# Minibinder variants against antitoxin HicB

The target is antitoxin HicB from Actinomyces, possibly a single domain of it.

Target sequence: MSTYTVTVTREADAWLAQCDQEPTAHTWAPTLVALRHAIIDAIILAADLPDDAVVDMRLTAGDDLGDDVVRAIELGNRRADLHAAQVALREDTLASVRDLLDAGYSVRDVAGAVGLSPGRVTQIA

Starting binder: MSRKFYIKIINYLVWEEYKKNPHLSEDGRIEVVEAILSLFSPFFTEEEYEELKRKLYRIVKRQ

Backbone model:
Amino acid sequence: MSTYTVTVTREADAWLAQCDQEPTAHTWAPTLVALRHAIIDAIILAADLPDDAVVDMRLTAGDDLGDDVVRAIELGNRRADLHAAQVALREDTLASVRDLLDAGYSVRDVAGAVGLSPGRVTQIA
Amino acid sequence: MSRKFYIKIINYLVWEEYKKNPHLSEDGRIEVVEAILSLFSPFFTEEEYEELKRKLYRIVKRQ
């Protein structure tokens, strides 16, 4: 789960954002890419975080956004969730490969178990 | 009062001023930041004040 959730709305020529957990973190930008950067900076300020803090946040669609934009925001969140799961799975795979090799299983047996090439297993070791 | 409490008040006042004046130029928004932040200068060290100013300018420049 992301630490911060950001409600996105649209007004005239701008996208607006407000952080649910830090409501004084709110801003606007002309594009959604710019808005992502601006709201991260607003959260850093409002939550009194270091300048270089990595902010774990996700967008949520506010009221009155078009269905296509709502679906796109939700798709972006699904893509982010899949990416995080892939990173976690990769880390689990590396640990399992190293543990099995340390336990004495052959490179080819480890490769077959985790679904990697034997060459890749040798690289992880 | 804590540093975080003052930051919340500053953010609130800046946002309220931007809502009242939605067509401010970047320079106008910077002027708002400077005016509001100056009211709080006694509550921060010089280093803290410059840090807050830098963070607020960064937000303005992304808008």
């Amino acid at each position: 789960m992301s630490t911060y959730t950001v409600t996105v709305t649209r007004e005239a020529d701008a996208w607006l954002a407000q952080c649910d957990q830090e409501p004084t973190a709110h801003t606007w930008a002309p594009t959604l890419v710019a808005l992502r950067h601006a709201i991260i900076d607003a959260i850093i300020l409002a939550a009194d975080l270091p300048d270089d803090a990595v902010v774990d946040m996700r967008l949520t669609a506010g009221d009155d956004l078009g269905d296509d934009v709502v679906r796109a925001i939700e798709l972006g969140n699904r893509r982010a969730d899949l990416h995080a799961a892939q990173v976690a799975l990769r880390e689990d795979t590396l640990a399992s490969v190293r543990d099995l090799l340390d336990a004495g299983y052959s490179v080819r047996d480890v490769a077959g178990a985790v679904g990697l090439s034997p060459g890749r297993v040798t690289q992880i070791a | 009062m804590s540093r975080k409490f003052y930051i919340k008040i500053i953010n609130y006042l800046v946002w309220e001023e931007y809502k009242k004046n939605p067509h401010l130029s970047e320079d106008g928004r910077i002027e708002v930041v400077e005016a509001i932040l100056s009211l709080f200068s006694p509550f921060f060290t010089e280093e803290e004040y410059e840090e807050l100013k830098r963070k607020l300018y960064r937000i303005v420049k992304r808008q």

All structures and binding effects described here are computed, and none has been measured.

Variant 1. K4H+Q63I, predicted binding outlook: likely negative. In the starting design, binder K4 forms a salt bridge with target E22 and rests against A47. Binder Q63 hydrogen-bonds to target T27 and lies against W28. Histidine is mostly uncharged and isoleucine has no polar side-chain group, so either swap could remove a polar link. The variant has no reliable bound structure to check this against. The starting design remains the current lead.

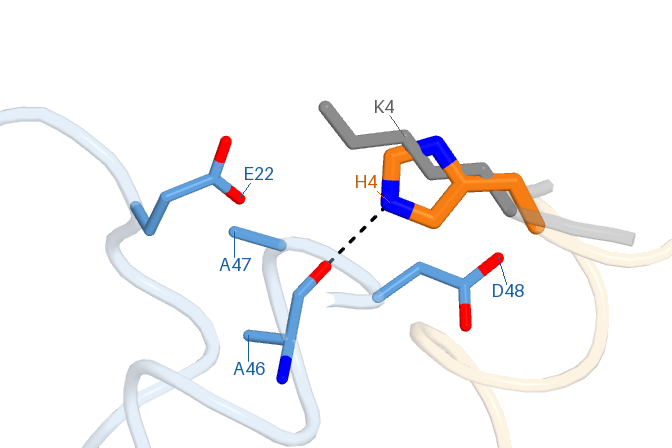
K4H near target E22, A47 and D48, with the old side chain in gray, the new one in orange and target residues in blue. Only one of the repeated predictions is pictured each time, with dashes for its possible hydrogen bonds; the discussion ignores those that don't recur across predictions.

Variant 2. With I7K+R54N, the binder is predicted to hold the target less firmly. In the current lead, binder I7 touches target L45 and D48, and binder R54 pairs with target D51. The variant's placement is uncertain, but putting a charge beside a leucine and taking one away from an aspartate are both plausible costs.

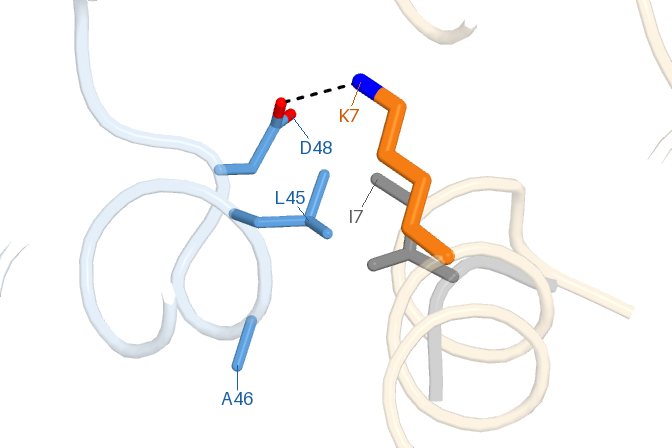
I7K beside target L45, A46 and D48.

Variant 3. From what the model says, I7R+K55Y likely diminishes binding. Binder K55 lies along target I44, L45 and D51 and donates a hydrogen bond to the L49 backbone. Tyrosine may be too rigid to follow that path, and I7R again puts a charge near target L45. Both explanations are tentative, since no dependable complex emerges.

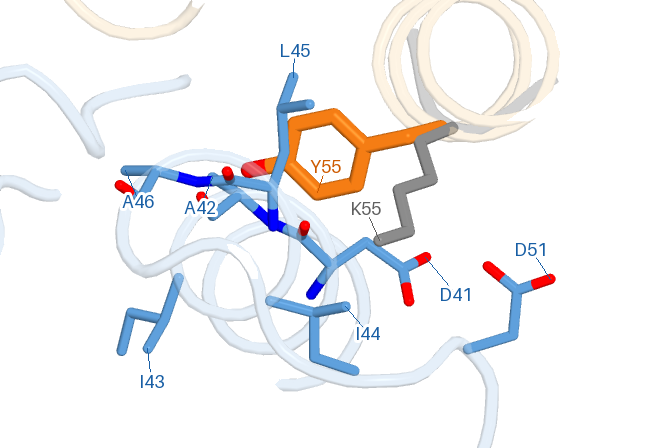
K55Y, with the variant laid onto the earlier design's pose, near target I44, L45 and D51.

Variant 4. Y18T+K55R+R62Y, predicted binding outlook: likely positive. Binder R55 keeps the contacts with target L45 and the L49 backbone, and forms salt bridges with both D48 and D51. Arginine's broad charged tip is well suited to serving several acceptors at once. Binder T18 stays against target W28 and adds a hydrogen bond to it. Binder Y62 still covers target H37 and A38 but gives up the D41 salt bridge. Elsewhere, binder K19 reaches target E11 and L16, and binder N11 bonds to the target T24 backbone, while the start of the binder's first helix loses some packing against target A47 and D48. No single swap can take the credit, and all three carry forward into the current lead.

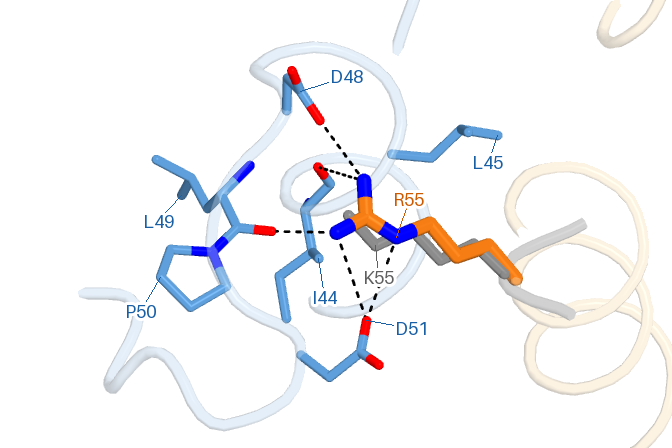
K55R among target L45, D48, L49 and D51.

Variant 5. With Y12W+R54Y+L56H, the modelled binder holds the target less firmly. Binder Y12 only grazes target H26, whereas binder R54 pairs with target D51 and binder L56 sits against target L45. The new contacts cannot be assigned. Losing the charge pair or making the leucine contact more polar could account for the decline.

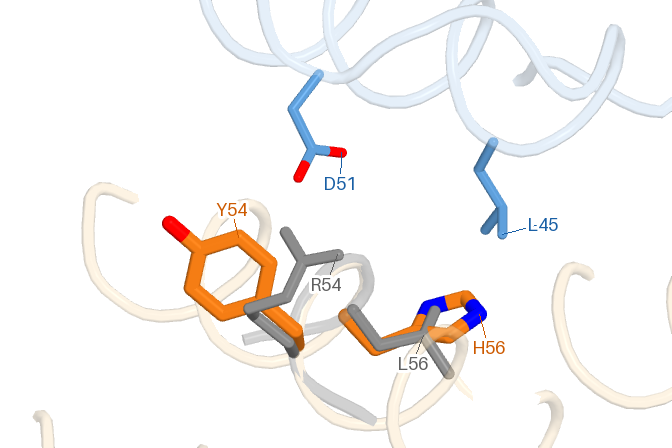
R54Y+L56H, with the variant laid onto the earlier design's pose, beside target L45 and D51.

Variant 6. The model suggests that R3Q+R55M+Q63F greatly diminishes binding. Binder R3 has little contact with target D48 in the current lead, but binder R55 engages target D48, D51 and L49, and binder Q63 hydrogen-bonds to target T27 and W28. Methionine and phenylalanine cannot reproduce these polar networks. That is a likely cause, though the variant yields no trustworthy bound arrangement.

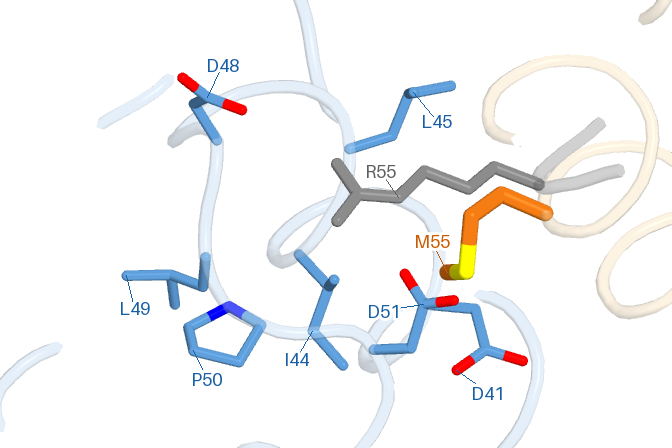
R55M near target L45, D48, L49 and D51.

Variant 7. Y12S+L56I, predicted binding outlook: likely neutral. Binder I56 meets target L45 as the leucine does, so a similar hydrophobic side chain seems acceptable there. Binder S12 makes no lasting contact, but the tyrosine has little to lose. Binder Y62 gains a contact with target A34, while binder Q63 loses its hydrogen bonds to target W28. Neither swap is kept.

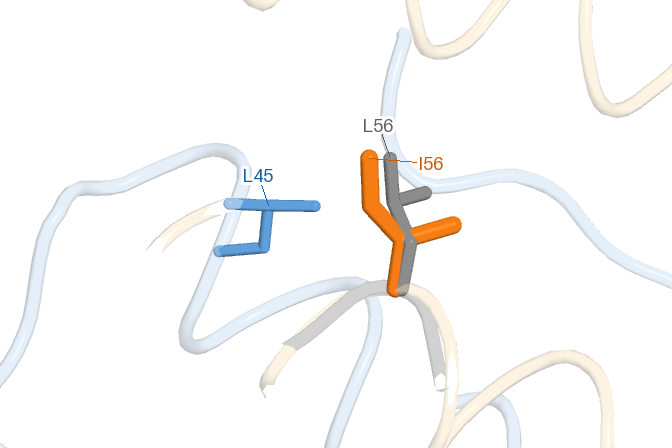
L56I next to target L45.

Variant 8. With W15F+K19R, the binder is expected to hold the target more firmly. Binder F15 lies across target H26, T27 and W28, where the current lead's tryptophan reaches only the first two. Binder R19 retains the salt bridge to target E11 and the W28 contact, and adds a hydrogen bond to the E11 backbone. The lysine's contacts with target A14 and L16 disappear, as does the bond from binder N11 to target T24. A better ring fit, the extra hydrogen bond or both may explain the gain. This variant becomes the current lead.

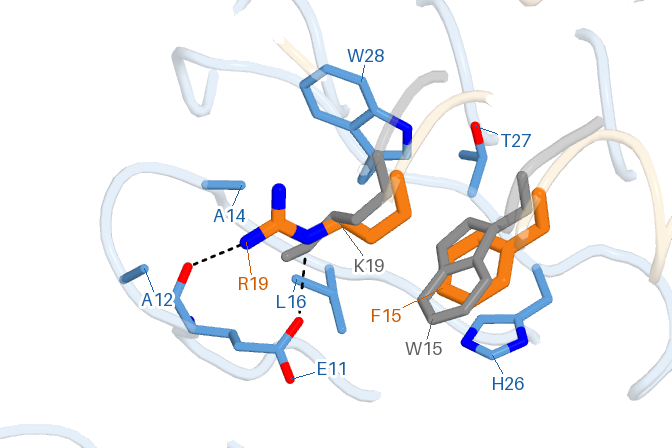
W15F+K19R with target E11, H26, T27 and W28.

Variant 9. From what the model says, T18K+R19N likely weakens binding by a wide margin. Binder T18 and R19 both touch target W28, and R19 also holds target E11. Lysine may crowd the tryptophan, while asparagine is neutral and probably too short to reach the glutamate. The variant cannot be placed with confidence, so these are inferences from the old contacts.

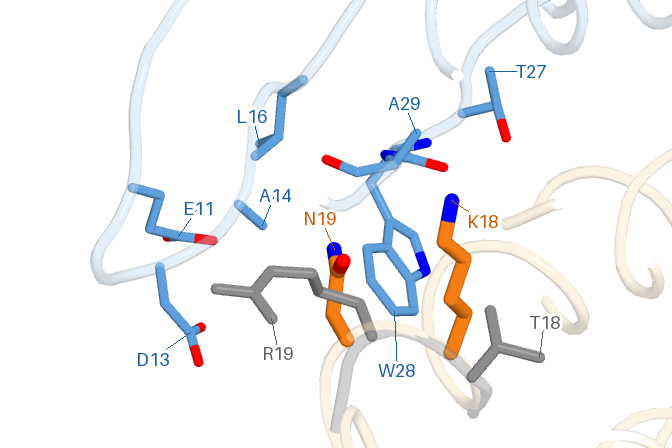
T18K+R19N, with the variant laid onto the earlier design's pose, near target E11 and W28.

Variant 10. N11A+L37V, predicted binding outlook: likely positive. Binder residue 11 only brushes target T24 and L45 before and after, and binder residue 37 has no stable target contact in either form. The contacts do not explain the gain. Alanine favors helices more than asparagine does and might steady the first helix, but its effect is not separated from that of L37V. Both swaps join the current lead.

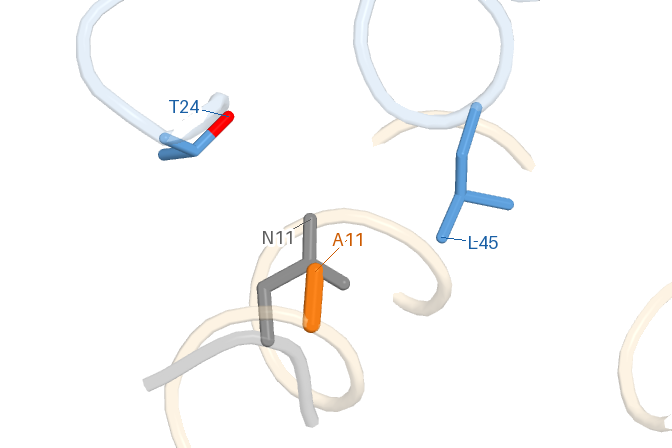
N11A near target T24 and L45.

Variant 11. With R55W+Y62G, the binder is predicted to hold the target far less firmly. Tryptophan cannot replace the salt bridges from binder R55 to target D48 and D51. Glycine removes the binder ring that covers target A34, H37 and A38, and may also loosen the third helix. No credible complex is available to show which matters more.

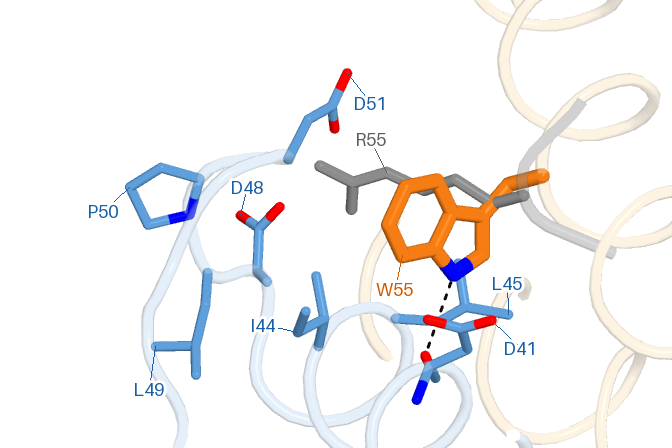
R55W among target L45, D48, L49 and D51.

Variant 12. According to the model, R55K+Y62R likely diminishes binding. Both swaps restore starting residues. Binder K55 touches target I44, L45 and D51 and keeps the L49 backbone bond, but makes neither of the arginine's salt bridges. Binder R62 gains a hydrogen bond to target H37 and loses the A34 contact. Binder T18 and Q63 each also lose an interaction with target W28. The result supports R55 and Y62 as a pair, without separating them.

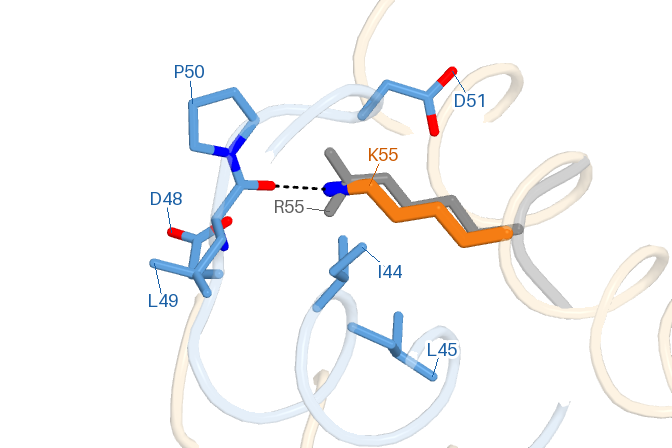
R55K beside target I44, L45, D48, L49 and D51.

Variant 13. R19V+R54P+R58K, predicted binding outlook: likely negative. Binder V19 still touches target W28 but loses both links to target E11. Binder P54 drops the salt bridge to target D51, and binder K58 pairs with target D41 alone, where arginine also reaches D51. A repulsion between binder E51 and target D51 goes away, apparently without making up for these losses. Proline may distort the third helix as well.

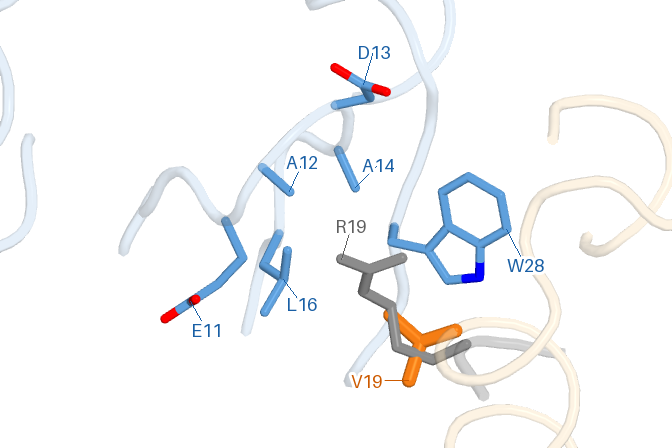
R19V near target E11, L16 and W28.

Variant 14. With K4L+E51R+R55I, the modelled binder holds the target about as firmly. Binder I55 rests on target D41 and L45 and gives up the arginine's polar contacts. Binder R51 takes them over, bridging target D48 and D51 and bonding to the L49 backbone, from a position where glutamate faces a like charge. This suggests that the acidic patch can accept its arginine from either of two neighboring helical turns. Binder L4 keeps the contact with target D48, binder L52 gains one with target L45, and binder R58 loses its bridge to target D51. The current lead is unchanged.

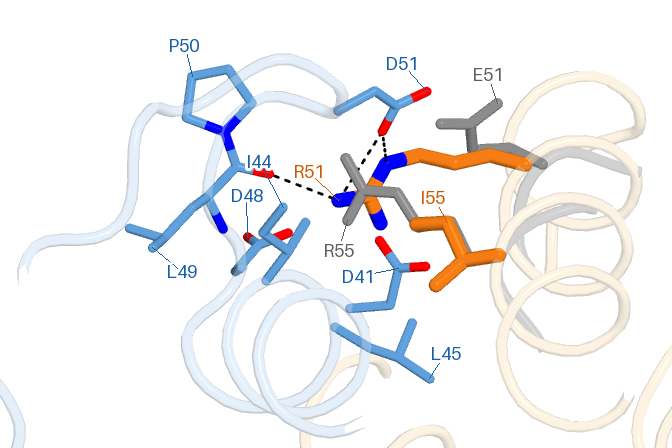
E51R+R55I with target D41, L45, D48, L49 and D51.

Variant 15. From what the model says, K8H+R19N+Q63V likely diminishes binding severely. In the current lead, binder K8 pairs with target E22 and touches T24, binder R19 holds target E11, and binder Q63 bonds to target T27 and W28. Each replacement is shorter and lacks the original charge or amide. Several polar anchors may therefore fail together, though the bound geometry is unresolved.

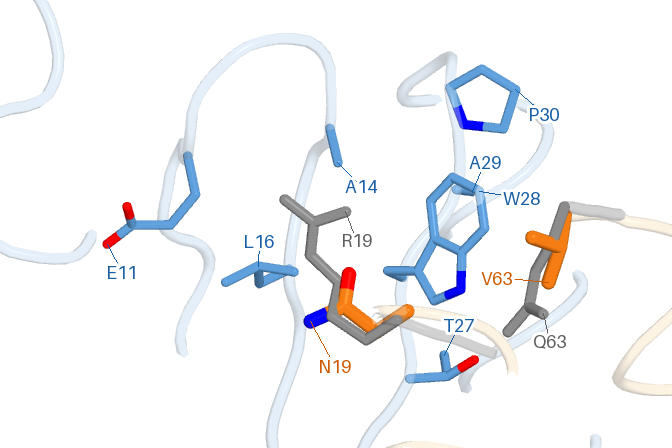
R19N+Q63V near target E11, T27 and W28.

Variant 16. R54K+R55K+Y62R, predicted binding outlook: likely strongly negative. Binder K54 no longer reaches target D51, and binder K55 keeps target L45 and the L49 backbone but forms no salt bridge. Binder R62 touches target H37 and A38 without A34, and binder Q63 loses its bond to the target W28 backbone. Only R54K distinguishes this design from variant 12, which falls less far. In this setting, positive charge alone seems insufficient at binder position 54, perhaps because arginine has the longer reach.

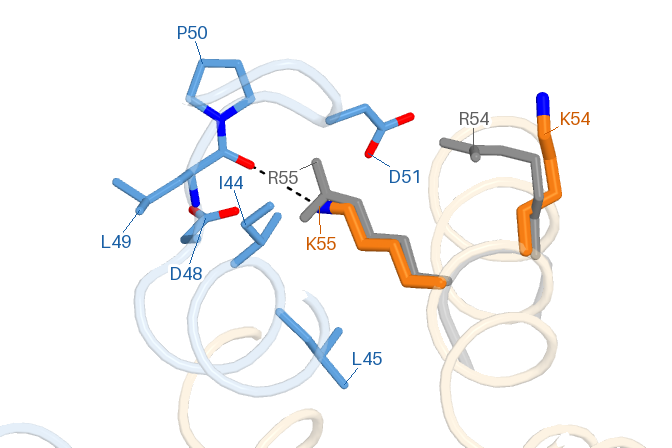
R54K+R55K beside target L45, D48, L49 and D51.

Variant 17. With I10V+F43Y, the binder is expected to hold the target about as firmly. Neither binder position has a persistent target contact before or after, which fits a neutral result for two conservative swaps. Binder L52 gains a contact with target L45, with no evident benefit. The swaps are not carried forward.

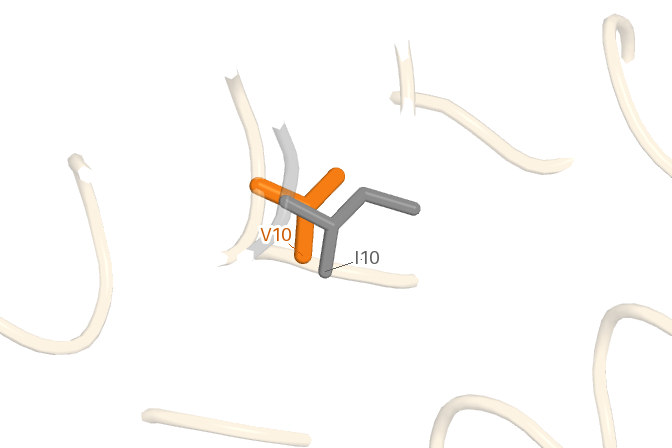
I10V, with no target residue close enough to be drawn.

Variant 18. The model indicates that R3K+Q63R greatly diminishes binding. Binder R3 forms a salt bridge with target D48 in the current lead, and K3 does not maintain it. Binder R63 loses the glutamine's hydrogen bonds to target T27 and W28 and its packing against W28, making only a backbone hydrogen bond with target T31. Either loss could contribute, and the current lead stands.

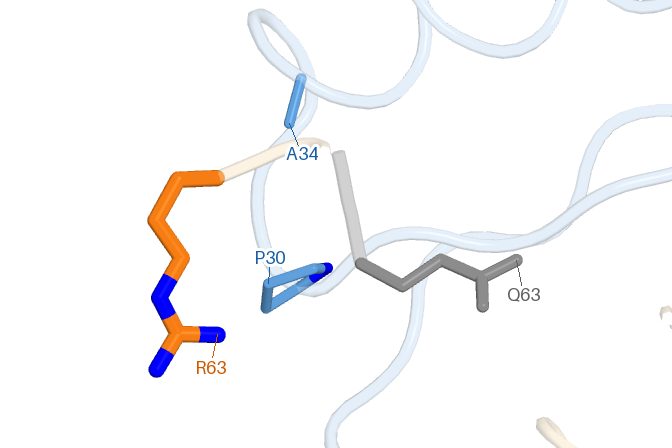
Q63R, with the old binder laid onto the new pose, near target P30 and A34.

The best design overall is variant 10, which is predicted to bind far better than the start. It carries N11A+W15F+Y18T+K19R+L37V+K55R+R62Y.

Final binder: MSRKFYIKIIAYLVFEETRKNPHLSEDGRIEVVEAIVSLFSPFFTEEEYEELKRRLYRIVKYQ

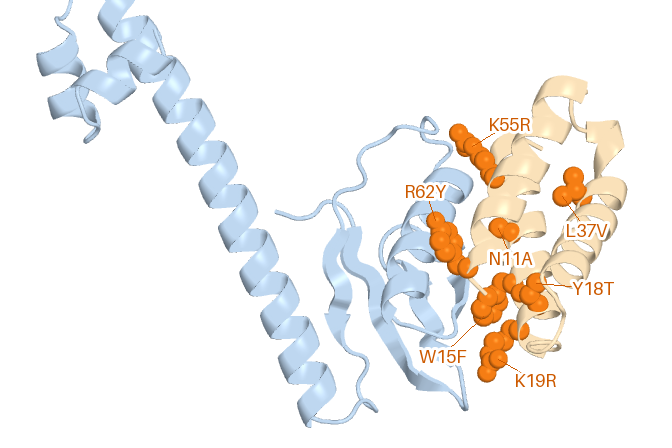
The whole final complex, with the target in pale blue, the binder in pale orange and side chains that differ from the start as orange spheres.

The predictions favor a binder that meets the target's acidic D41, D48 and D51 with arginines, here at binder positions 3, 54, 55 and 58. An arginine at binder position 51 appears able to stand in for R55. Next to these charges, target L45 is covered by the hydrophobic binder residues I7, L56 and I59, with isoleucine also tolerated at 56. Binder Y62 lays a ring over target A34, H37 and A38.

Around target T27 and W28, the predictions favor packing combined with hydrogen bonds, supplied by the binder's aromatic F15, small polar T18 and amide-bearing Q63. Long basic side chains at binder positions 19 and 8 reach target E11 and E22, respectively.

The predictions disfavor replacing binder Q63, shortening R19, trading R54 and R55 for lysine, or putting charged or polar groups at binder positions 7 and 56. Because these swaps all come in combination with others, the overall patterns are better supported than any single residue's contribution.